Side-chain swaps in a minibinder against a DUF2293 protein

The target is a DUF2293 domain-containing protein from Alphaproteobacteria.

Target sequence: MVFLGLRQDWRDSAAVKWKEGPHMSRVDDLKAVLRRLVPDLPRYDEGAVLDHALHSRGLRMASAEAAAWLSLVAHARHVYTEYDDLIASGYDRDAARFFVVDDLNTALGDWGCRRRVSPEEIPVD

Starting binder sequence: DERERRRREVERLLETFQRAARSFFEAVQRGDPFSPRHRRFFANLQKAQGSLEAAMEELRRLER

Structure prediction before any mutation:
Amino acid sequence: MVFLGLRQDWRDSAAVKWKEGPHMSRVDDLKAVLRRLVPDLPRYDEGAVLDHALHSRGLRMASAEAAAWLSLVAHARHVYTEYDDLIASGYDRDAARFFVVDDLNTALGDWGCRRRVSPEEIPVD
Amino acid sequence: DERERRRREVERLLETFQRAARSFFEAVQRGDPFSPRHRRFFANLQKAQGSLEAAMEELRRLER
């Protein structure tokens, strides 16, 4: 029997329904955006970006394009830069974004992205 | 117009430079001033200063 054991904010029987639901179009839309933006994104990173885009409160009503982009940049900031360490060390958010932007854009470039960000475009969550 | 755009860019670069430099020097006081991270960040600040100087020069050209 059959729940995959994954809990989420609303803890419904969603696991049973999700596997087969005809309304997976949001996930498919997000995946399509990511494949276009970052064709070389590793599968693990794709999963983390999708999870953020689907479950972040401020992104649920955004277009798939905006949600994917903002989640991708937030993921890169969190995982592929020193941003969280800098915040913990006492840098303010604007300074931390300034100092990590090159590493963030390097990660985007490594994934085949042609788009870049300025420090001001890095989400702060 | 272009003059107004350039003035706003100078203001943005100055604010960014001031905040980044402040946080950097406070961090250096708390830790190892010669770490590879701090050397890299100092180089980033030098580059930002150059960008600010270039933006100020362009604004001066437009405003005389």
């Amino acid at each position: 029997m059959v729940f995959l054991g994954l809990r989420q904010d609303w803890r419904d029987s969603a696991a049973v329904k999700w596997k087969e639901g005809p309304h997976m179009s949001r996930v498919d839309d997000l995946k399509a955006v990511l494949r276009r933006l970052v064709p070389d994104l590793p599968r693990y990173d794709e999963g983390a970006v999708l999870d953020h885009a689907l479950h972040s409160r401020g992104l649920r009503m955004a277009s798939a394009e905006a949600a994917a982009w903002l989640s991708l940049v937030a993921h890169a900031r969190h995982v592929y830069t020193e941003y969280d360490d800098l915040i913990a060390s006492g840098y303010d958010r604007d300074a931390a974004r300034f100092f990590v932007v090159d590493d963030l854009n390097t990660a985007l470039g490594d994934w085949g992205c042609r788009r870049r960000v300025s420090p001001e475009e890095i989400p702060v969550d | 117009d272009e003059r107004e755009r350039r003035r706003r860019e100078v203001e943005r670069l100055l604010e960014t430079f001031q905040r980044a430099a402040r946080s950097f020097f406070e961090a250096v006081q708390r830790g190892d001033p010669f770490s590879p991270r701090h050397r890299r960040f100092f180089a980033n600040l030098q580059k930002a200063q150059g960008s600010l100087e270039a933006a100020m020069e362009e604004l001066r050209r437009l405003e005389r």

All structures and outcomes here are computed, not measured, with each design judged at its predicted interface.

1. Swapping the binder's alanine 20 to tryptophan, in helix 1, ranks lower than the starting design, our incumbent. Alanine packs against the target's Phe98 and Phe99, whereas tryptophan meets Ala95 and Phe98 and hydrogen-bonds to the Asp94 backbone. New hydrogen bonds appear on helix 2, but the binder's Thr16, Arg19 and Ser23 lose packing, suggesting that the large ring crowds the interface.

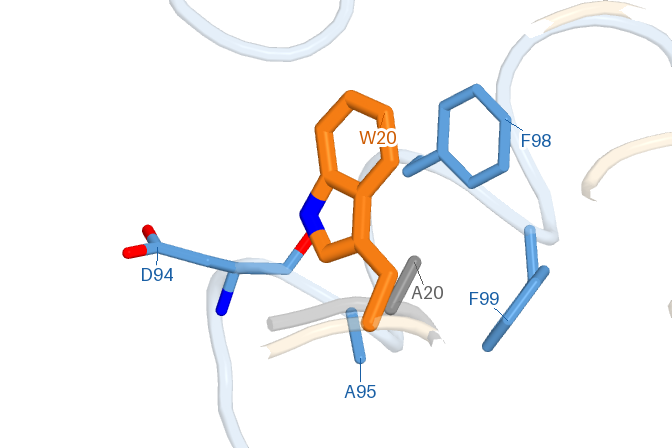
Alanine 20 to tryptophan, with the old side chain gray, the new one orange, and target Asp94, Ala95, Phe98 and Phe99 blue. Dashes in these pictures mark polar contacts in a single prediction; the text counts only contacts that most of the models share.

2. With arginine 40 to glutamine, in helix 2, predicted binding is much weaker. Arginine forms a salt bridge with the target's Glu82, which a shorter, neutral amide cannot do. The variant has no reliable docked arrangement, so the importance of this charge pair is an inference.

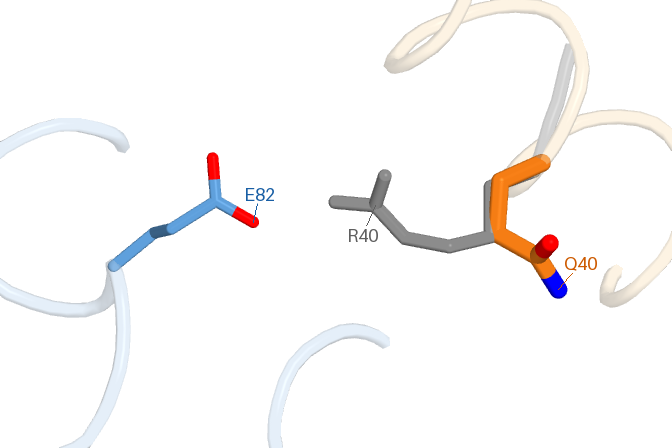
Arginine 40 to glutamine, overlaid on the earlier pose, near target Glu82.

3. Serine 23 to glutamine, phenylalanine 24 to tyrosine and asparagine 44 to tyrosine together score far below the incumbent. The serine contacts the target's Tyr91 and Asp92 backbone, while the other two rest on its Phe99. Every replacement is larger, so crowding is plausible, but the binder's placement is uncertain and no swap can be singled out.

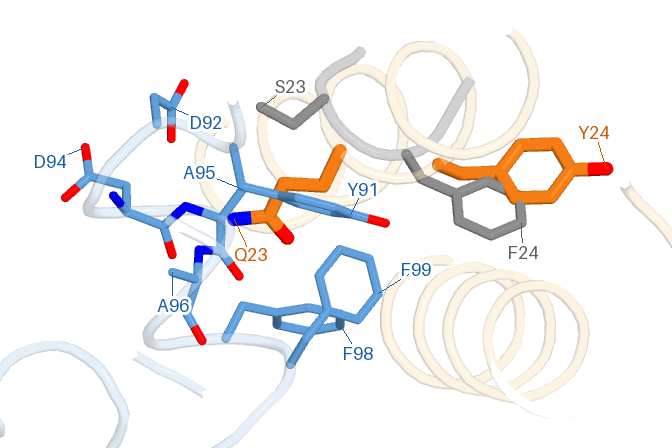
Serine 23 to glutamine and phenylalanine 24 to tyrosine, overlaid on the earlier pose, near target Tyr91, Asp92 and Phe99.

4. Changing arginine 19 to leucine makes predicted affinity fall sharply. This helix 1 arginine packs against the target's Asp94 and forms a salt bridge with it. Leucine offers a carboxylate neither charge nor hydrogen bonds, which may explain why no convincing complex emerges.

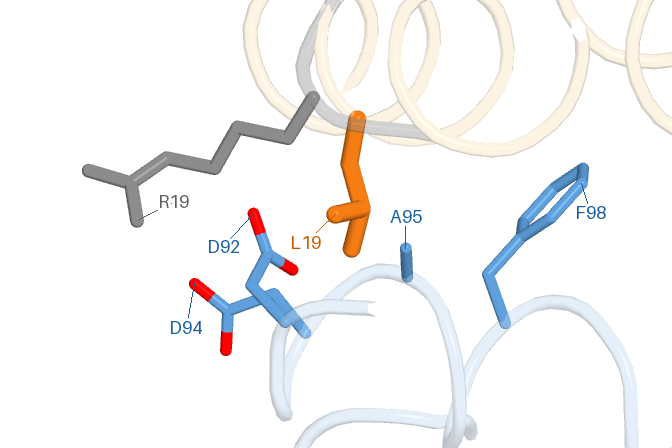
Arginine 19 to leucine, overlaid on the earlier pose, near target Asp92 and Asp94.

5. Arginine 37 to valine, phenylalanine 41 to tryptophan and leucine 45 to lysine, all on helix 2, rank much lower. The arginine pairs with the target's Glu82, and the other two cover a hydrophobic patch of Leu86, Tyr91, Phe98 and Phe99. Losing the salt bridge, enlarging the ring or putting charge on that patch could each hurt; the docking is too uncertain to say which.

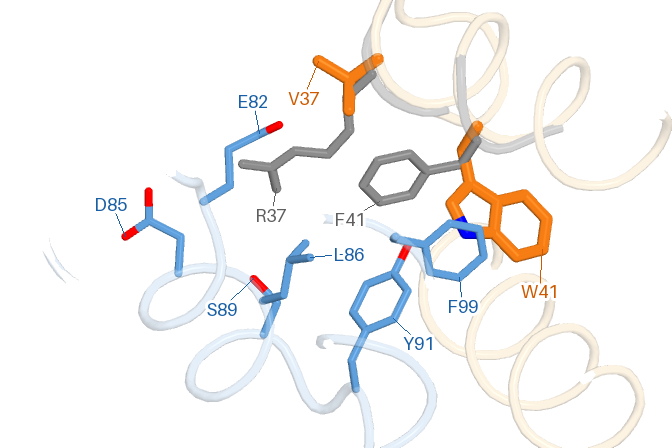
Phenylalanine 41 to tryptophan and arginine 37 to valine, overlaid on the earlier pose, near target Glu82, Leu86, Tyr91 and Phe99.

6. Combining threonine 16 to aspartate, phenylalanine 24 to threonine and phenylalanine 41 to tyrosine leaves predicted binding far weaker. The original threonine lies against the target's Phe98, and both phenylalanines against its Phe99. The swaps add polarity at a hydrophobic surface, a likely cost, though the model gives no dependable geometry.

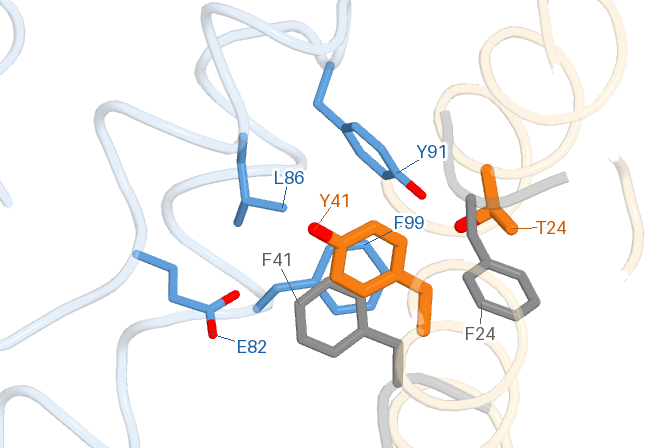
Phenylalanine 41 to tyrosine and phenylalanine 24 to threonine, with target Leu86, Tyr91 and Phe99.

7. The design with alanine 20 to methionine, alanine 27 to glycine and arginine 30 to asparagine scores far below the incumbent, and its binding mode is unresolved. Methionine may crowd the target's Phe98 and Phe99, as tryptophan seems to. Glycine removes the methyl that touches target Tyr91 and can loosen a helix, while asparagine may not reach the Ser89 backbone as arginine does.

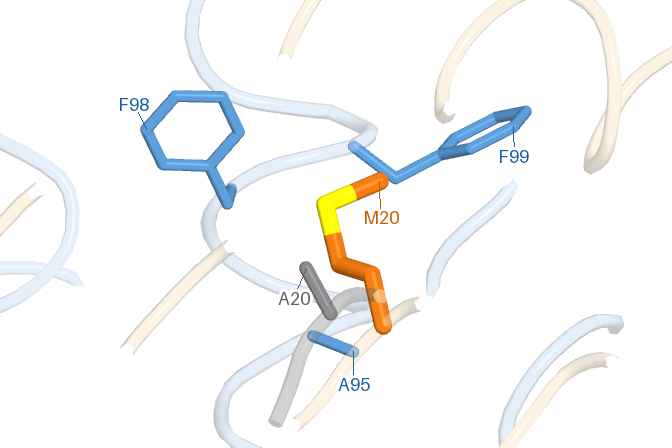
Alanine 20 to methionine, with target Ala95, Phe98 and Phe99.

8. For alanine 27 to valine, histidine 38 to aspartate and leucine 45 to phenylalanine, predicted affinity falls steeply. The alanine packs on the target's Tyr91, the histidine grazes it, and the leucine meets Phe98 and Phe99. Branching, negative charge near an acidic surface and a bulkier ring are all suspects, with no trustworthy complex to separate them.

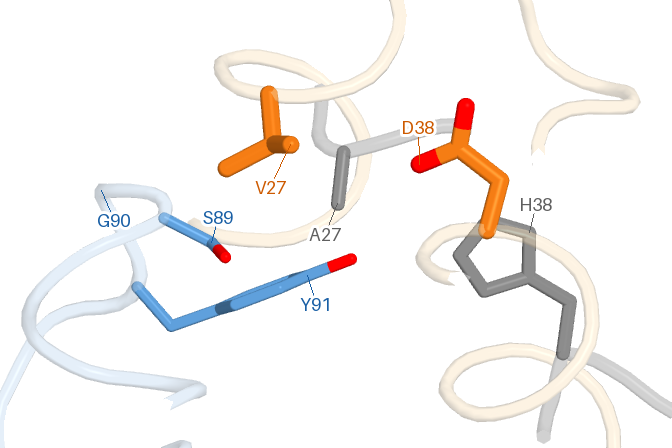
Alanine 27 to valine and histidine 38 to aspartate, with target Ser89, Gly90 and Tyr91.

9. Arginine 12 to lysine, phenylalanine 24 to methionine and lysine 47 to asparagine rank lower together. Methionine keeps the packing on the target's Phe99. The new lysine touches target Glu120 without arginine's salt bridge, and asparagine loses the one to Asp102. Weaker charge pairing is a reasonable, unproven explanation.

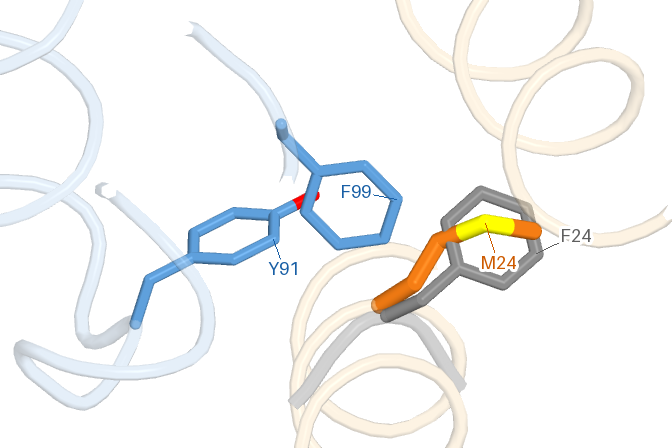
Phenylalanine 24 to methionine, with target Tyr91 and Phe99.

10. Phenylalanine 24 to proline scores far below the incumbent and cannot be docked with confidence. The swap removes the ring that meets the target's Phe99. Proline also lacks a backbone amide hydrogen, so it probably distorts helix 1.

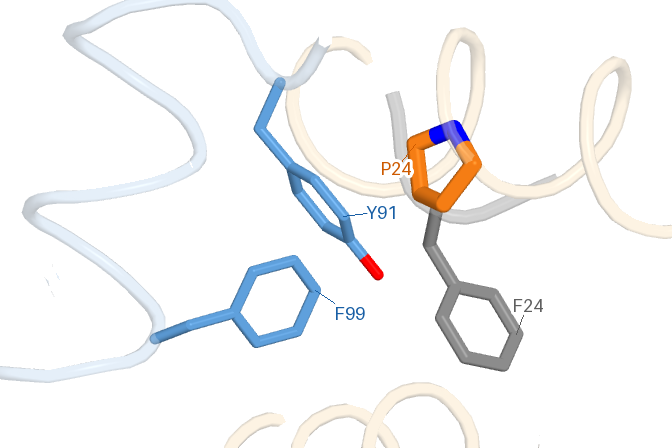
Phenylalanine 24 to proline, with target Tyr91 and Phe99.

11. After arginine 19 to glutamine, predicted binding is weaker. The salt bridge to the target's Asp94 gives way to a hydrogen bond with its Asp92 backbone. The binder shifts, gaining some contacts, but its Ala20 leaves target Phe98 and its Phe24 leaves Phe99. Taken with the leucine result, this suggests that polarity compensates only partly for lost charge.

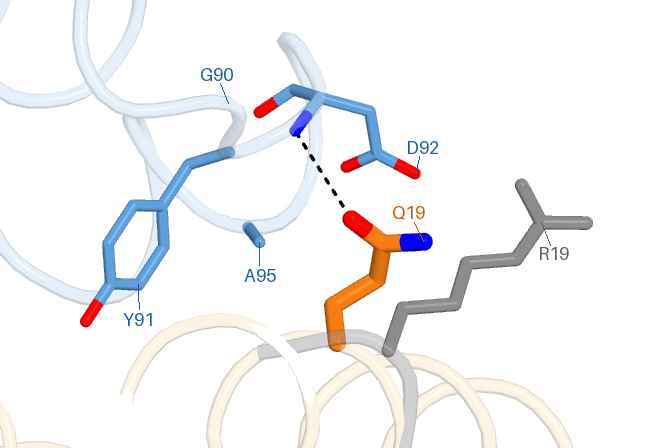
Arginine 19 to glutamine, with the old binder overlaid on the new pose, near target Tyr91 and Asp92.

12. Histidine 38 to asparagine ranks higher and becomes the incumbent. At this helix 2 position, both the ring and the smaller amide only brush the target's Tyr91. The contacts do not explain the gain.

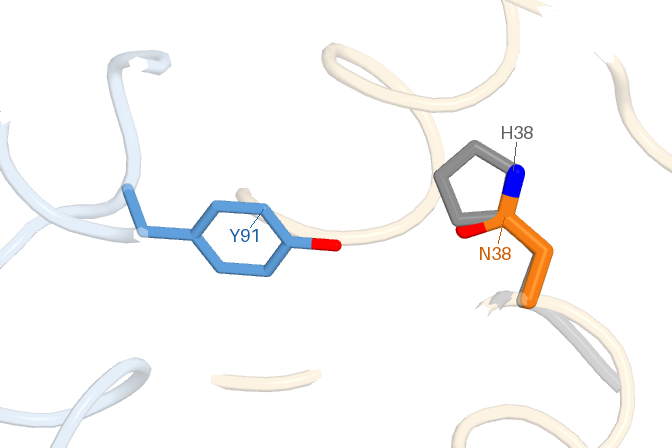
Histidine 38 to asparagine, with target Tyr91.

13. With threonine 16 to valine, serine 23 to asparagine and asparagine 44 to valine, predicted affinity falls far below the new incumbent's. The original residues meet the target's Phe98, Tyr91 and Phe99, respectively. Valine favors helices poorly, and asparagine may disturb serine's hydrogen bond to the target's Asp92 backbone, but without a credible pose these remain guesses.

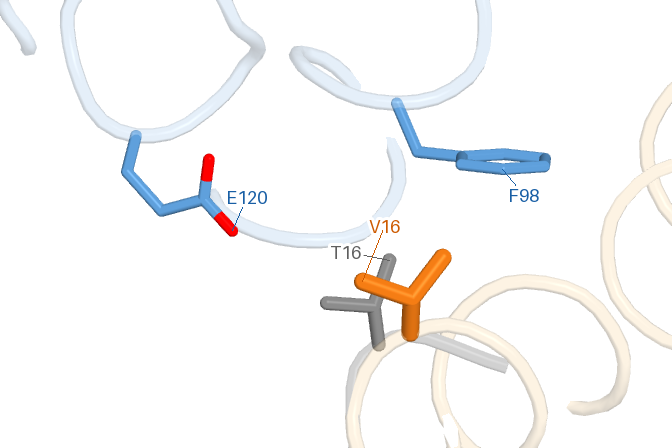
Threonine 16 to valine, overlaid on the earlier pose, near target Phe98 and Glu120.

14. Alanine 27 to glutamine, arginine 30 to lysine and asparagine 44 to lysine score above the incumbent, and all are carried forward. Glutamine keeps the contact with the target's Tyr91, while packing on Gly90 and hydrogen-bonding to its backbone. Binder Lys44 still lies on target Phe99 and adds a salt bridge to Asp102. Binder Lys30 skims target Ser89, replacing an arginine with no stable contact in the incumbent. The new polar bonds probably help, though no swap is tested alone.

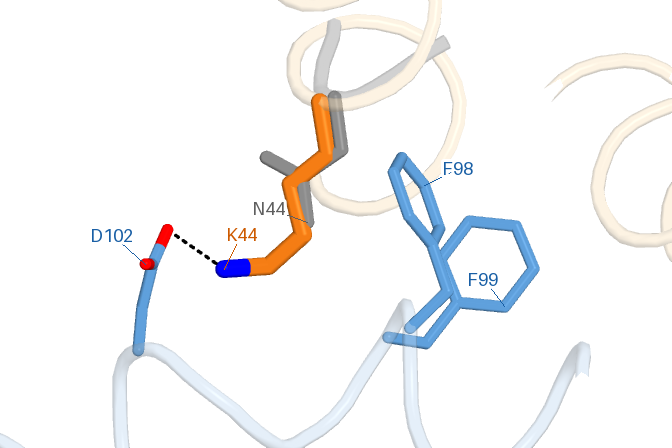
Asparagine 44 to lysine, with target Phe98, Phe99 and Asp102.

15. Phenylalanine 41 to histidine ranks much lower. Histidine still packs on the target's Leu86, Tyr91 and Phe99, and adds hydrogen bonds to Glu82 and Tyr91. Although other polar contacts form, binder Ser23 loses its bond to target Asp92, and binder Gln27 leaves target Gly90. Extra hydrogen bonds apparently do not repay putting a polar ring in this hydrophobic site.

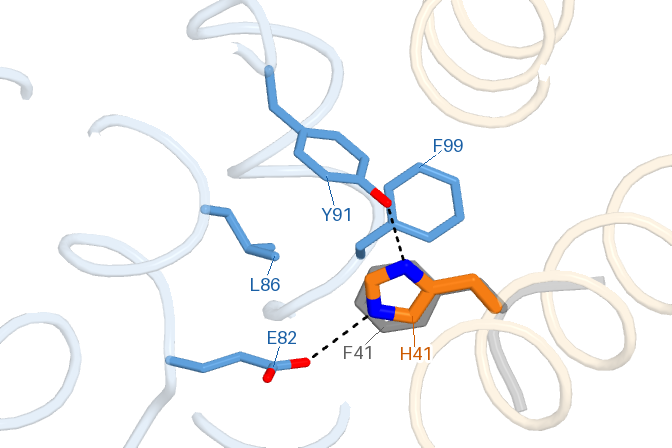
Phenylalanine 41 to histidine, with target Glu82, Leu86, Tyr91 and Phe99.

16. Phenylalanine 24 to alanine, glutamine 27 to glutamate and arginine 40 to aspartate make predicted binding far weaker, with no secure placement. Alanine gives up the ring against the target's Phe99, glutamate cannot donate a hydrogen bond to its Gly90 backbone, and aspartate would repel its Glu82. Any of these could contribute.

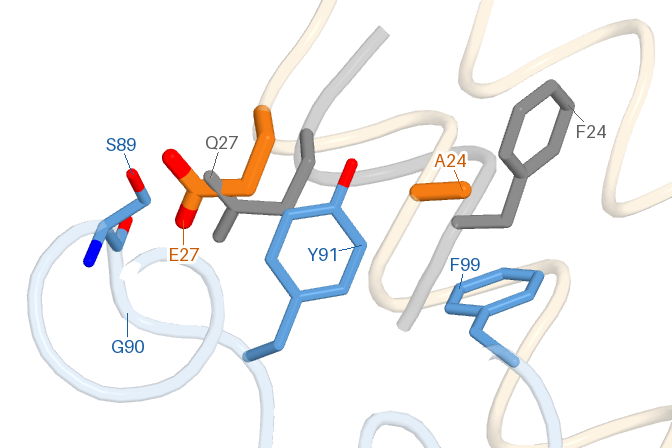
Glutamine 27 to glutamate and phenylalanine 24 to alanine, with target Gly90, Tyr91 and Phe99.

The best overall is design 14, carrying Gln27, Lys30, Asn38 and Lys44. It ranks far above the start, and its interface is predicted with confidence.

Final binder sequence: DERERRRREVERLLETFQRAARSFFEQVQKGDPFSPRNRRFFAKLQKAQGSLEAAMEELRRLER

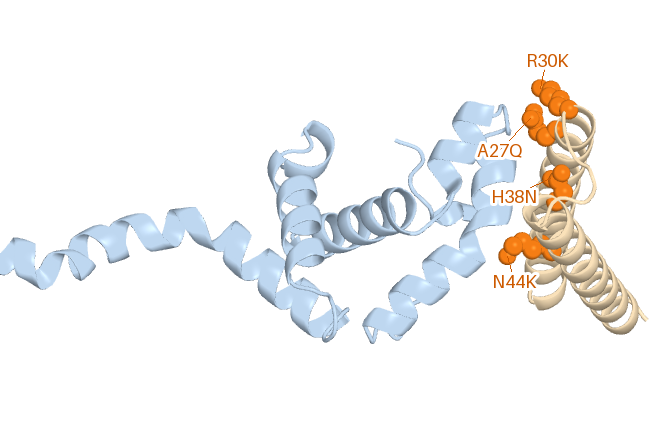
The final complex, with the target pale blue, the binder pale orange and side chains that differ from the start as orange spheres.

The predictions favor a binder that covers the target's Leu86, Tyr91, Phe98 and Phe99 with closely fitted, largely nonpolar side chains: a small Ala20, aromatic Phe24 and Phe41, and Leu45, flanked by Thr16 and Ala48. Around this core they favor positive charge, with binder Arg19 at target Asp92 and Asp94, binder Arg37 and Arg40 at target Glu82, and binder Lys44 at target Asp102. Binder Ser23 and Gln27 supply hydrogen bonds to the backbone of the target's Gly90 to Asp92 loop, and asparagine is preferred to histidine at binder position 38, for unclear reasons.

Single swaps argue most directly against bulk at binder position 20, proline at 24, a polar ring at 41, and loss of charge at 19 or 40. Added acidic side chains also look unfavorable, although that evidence comes only from combined swaps.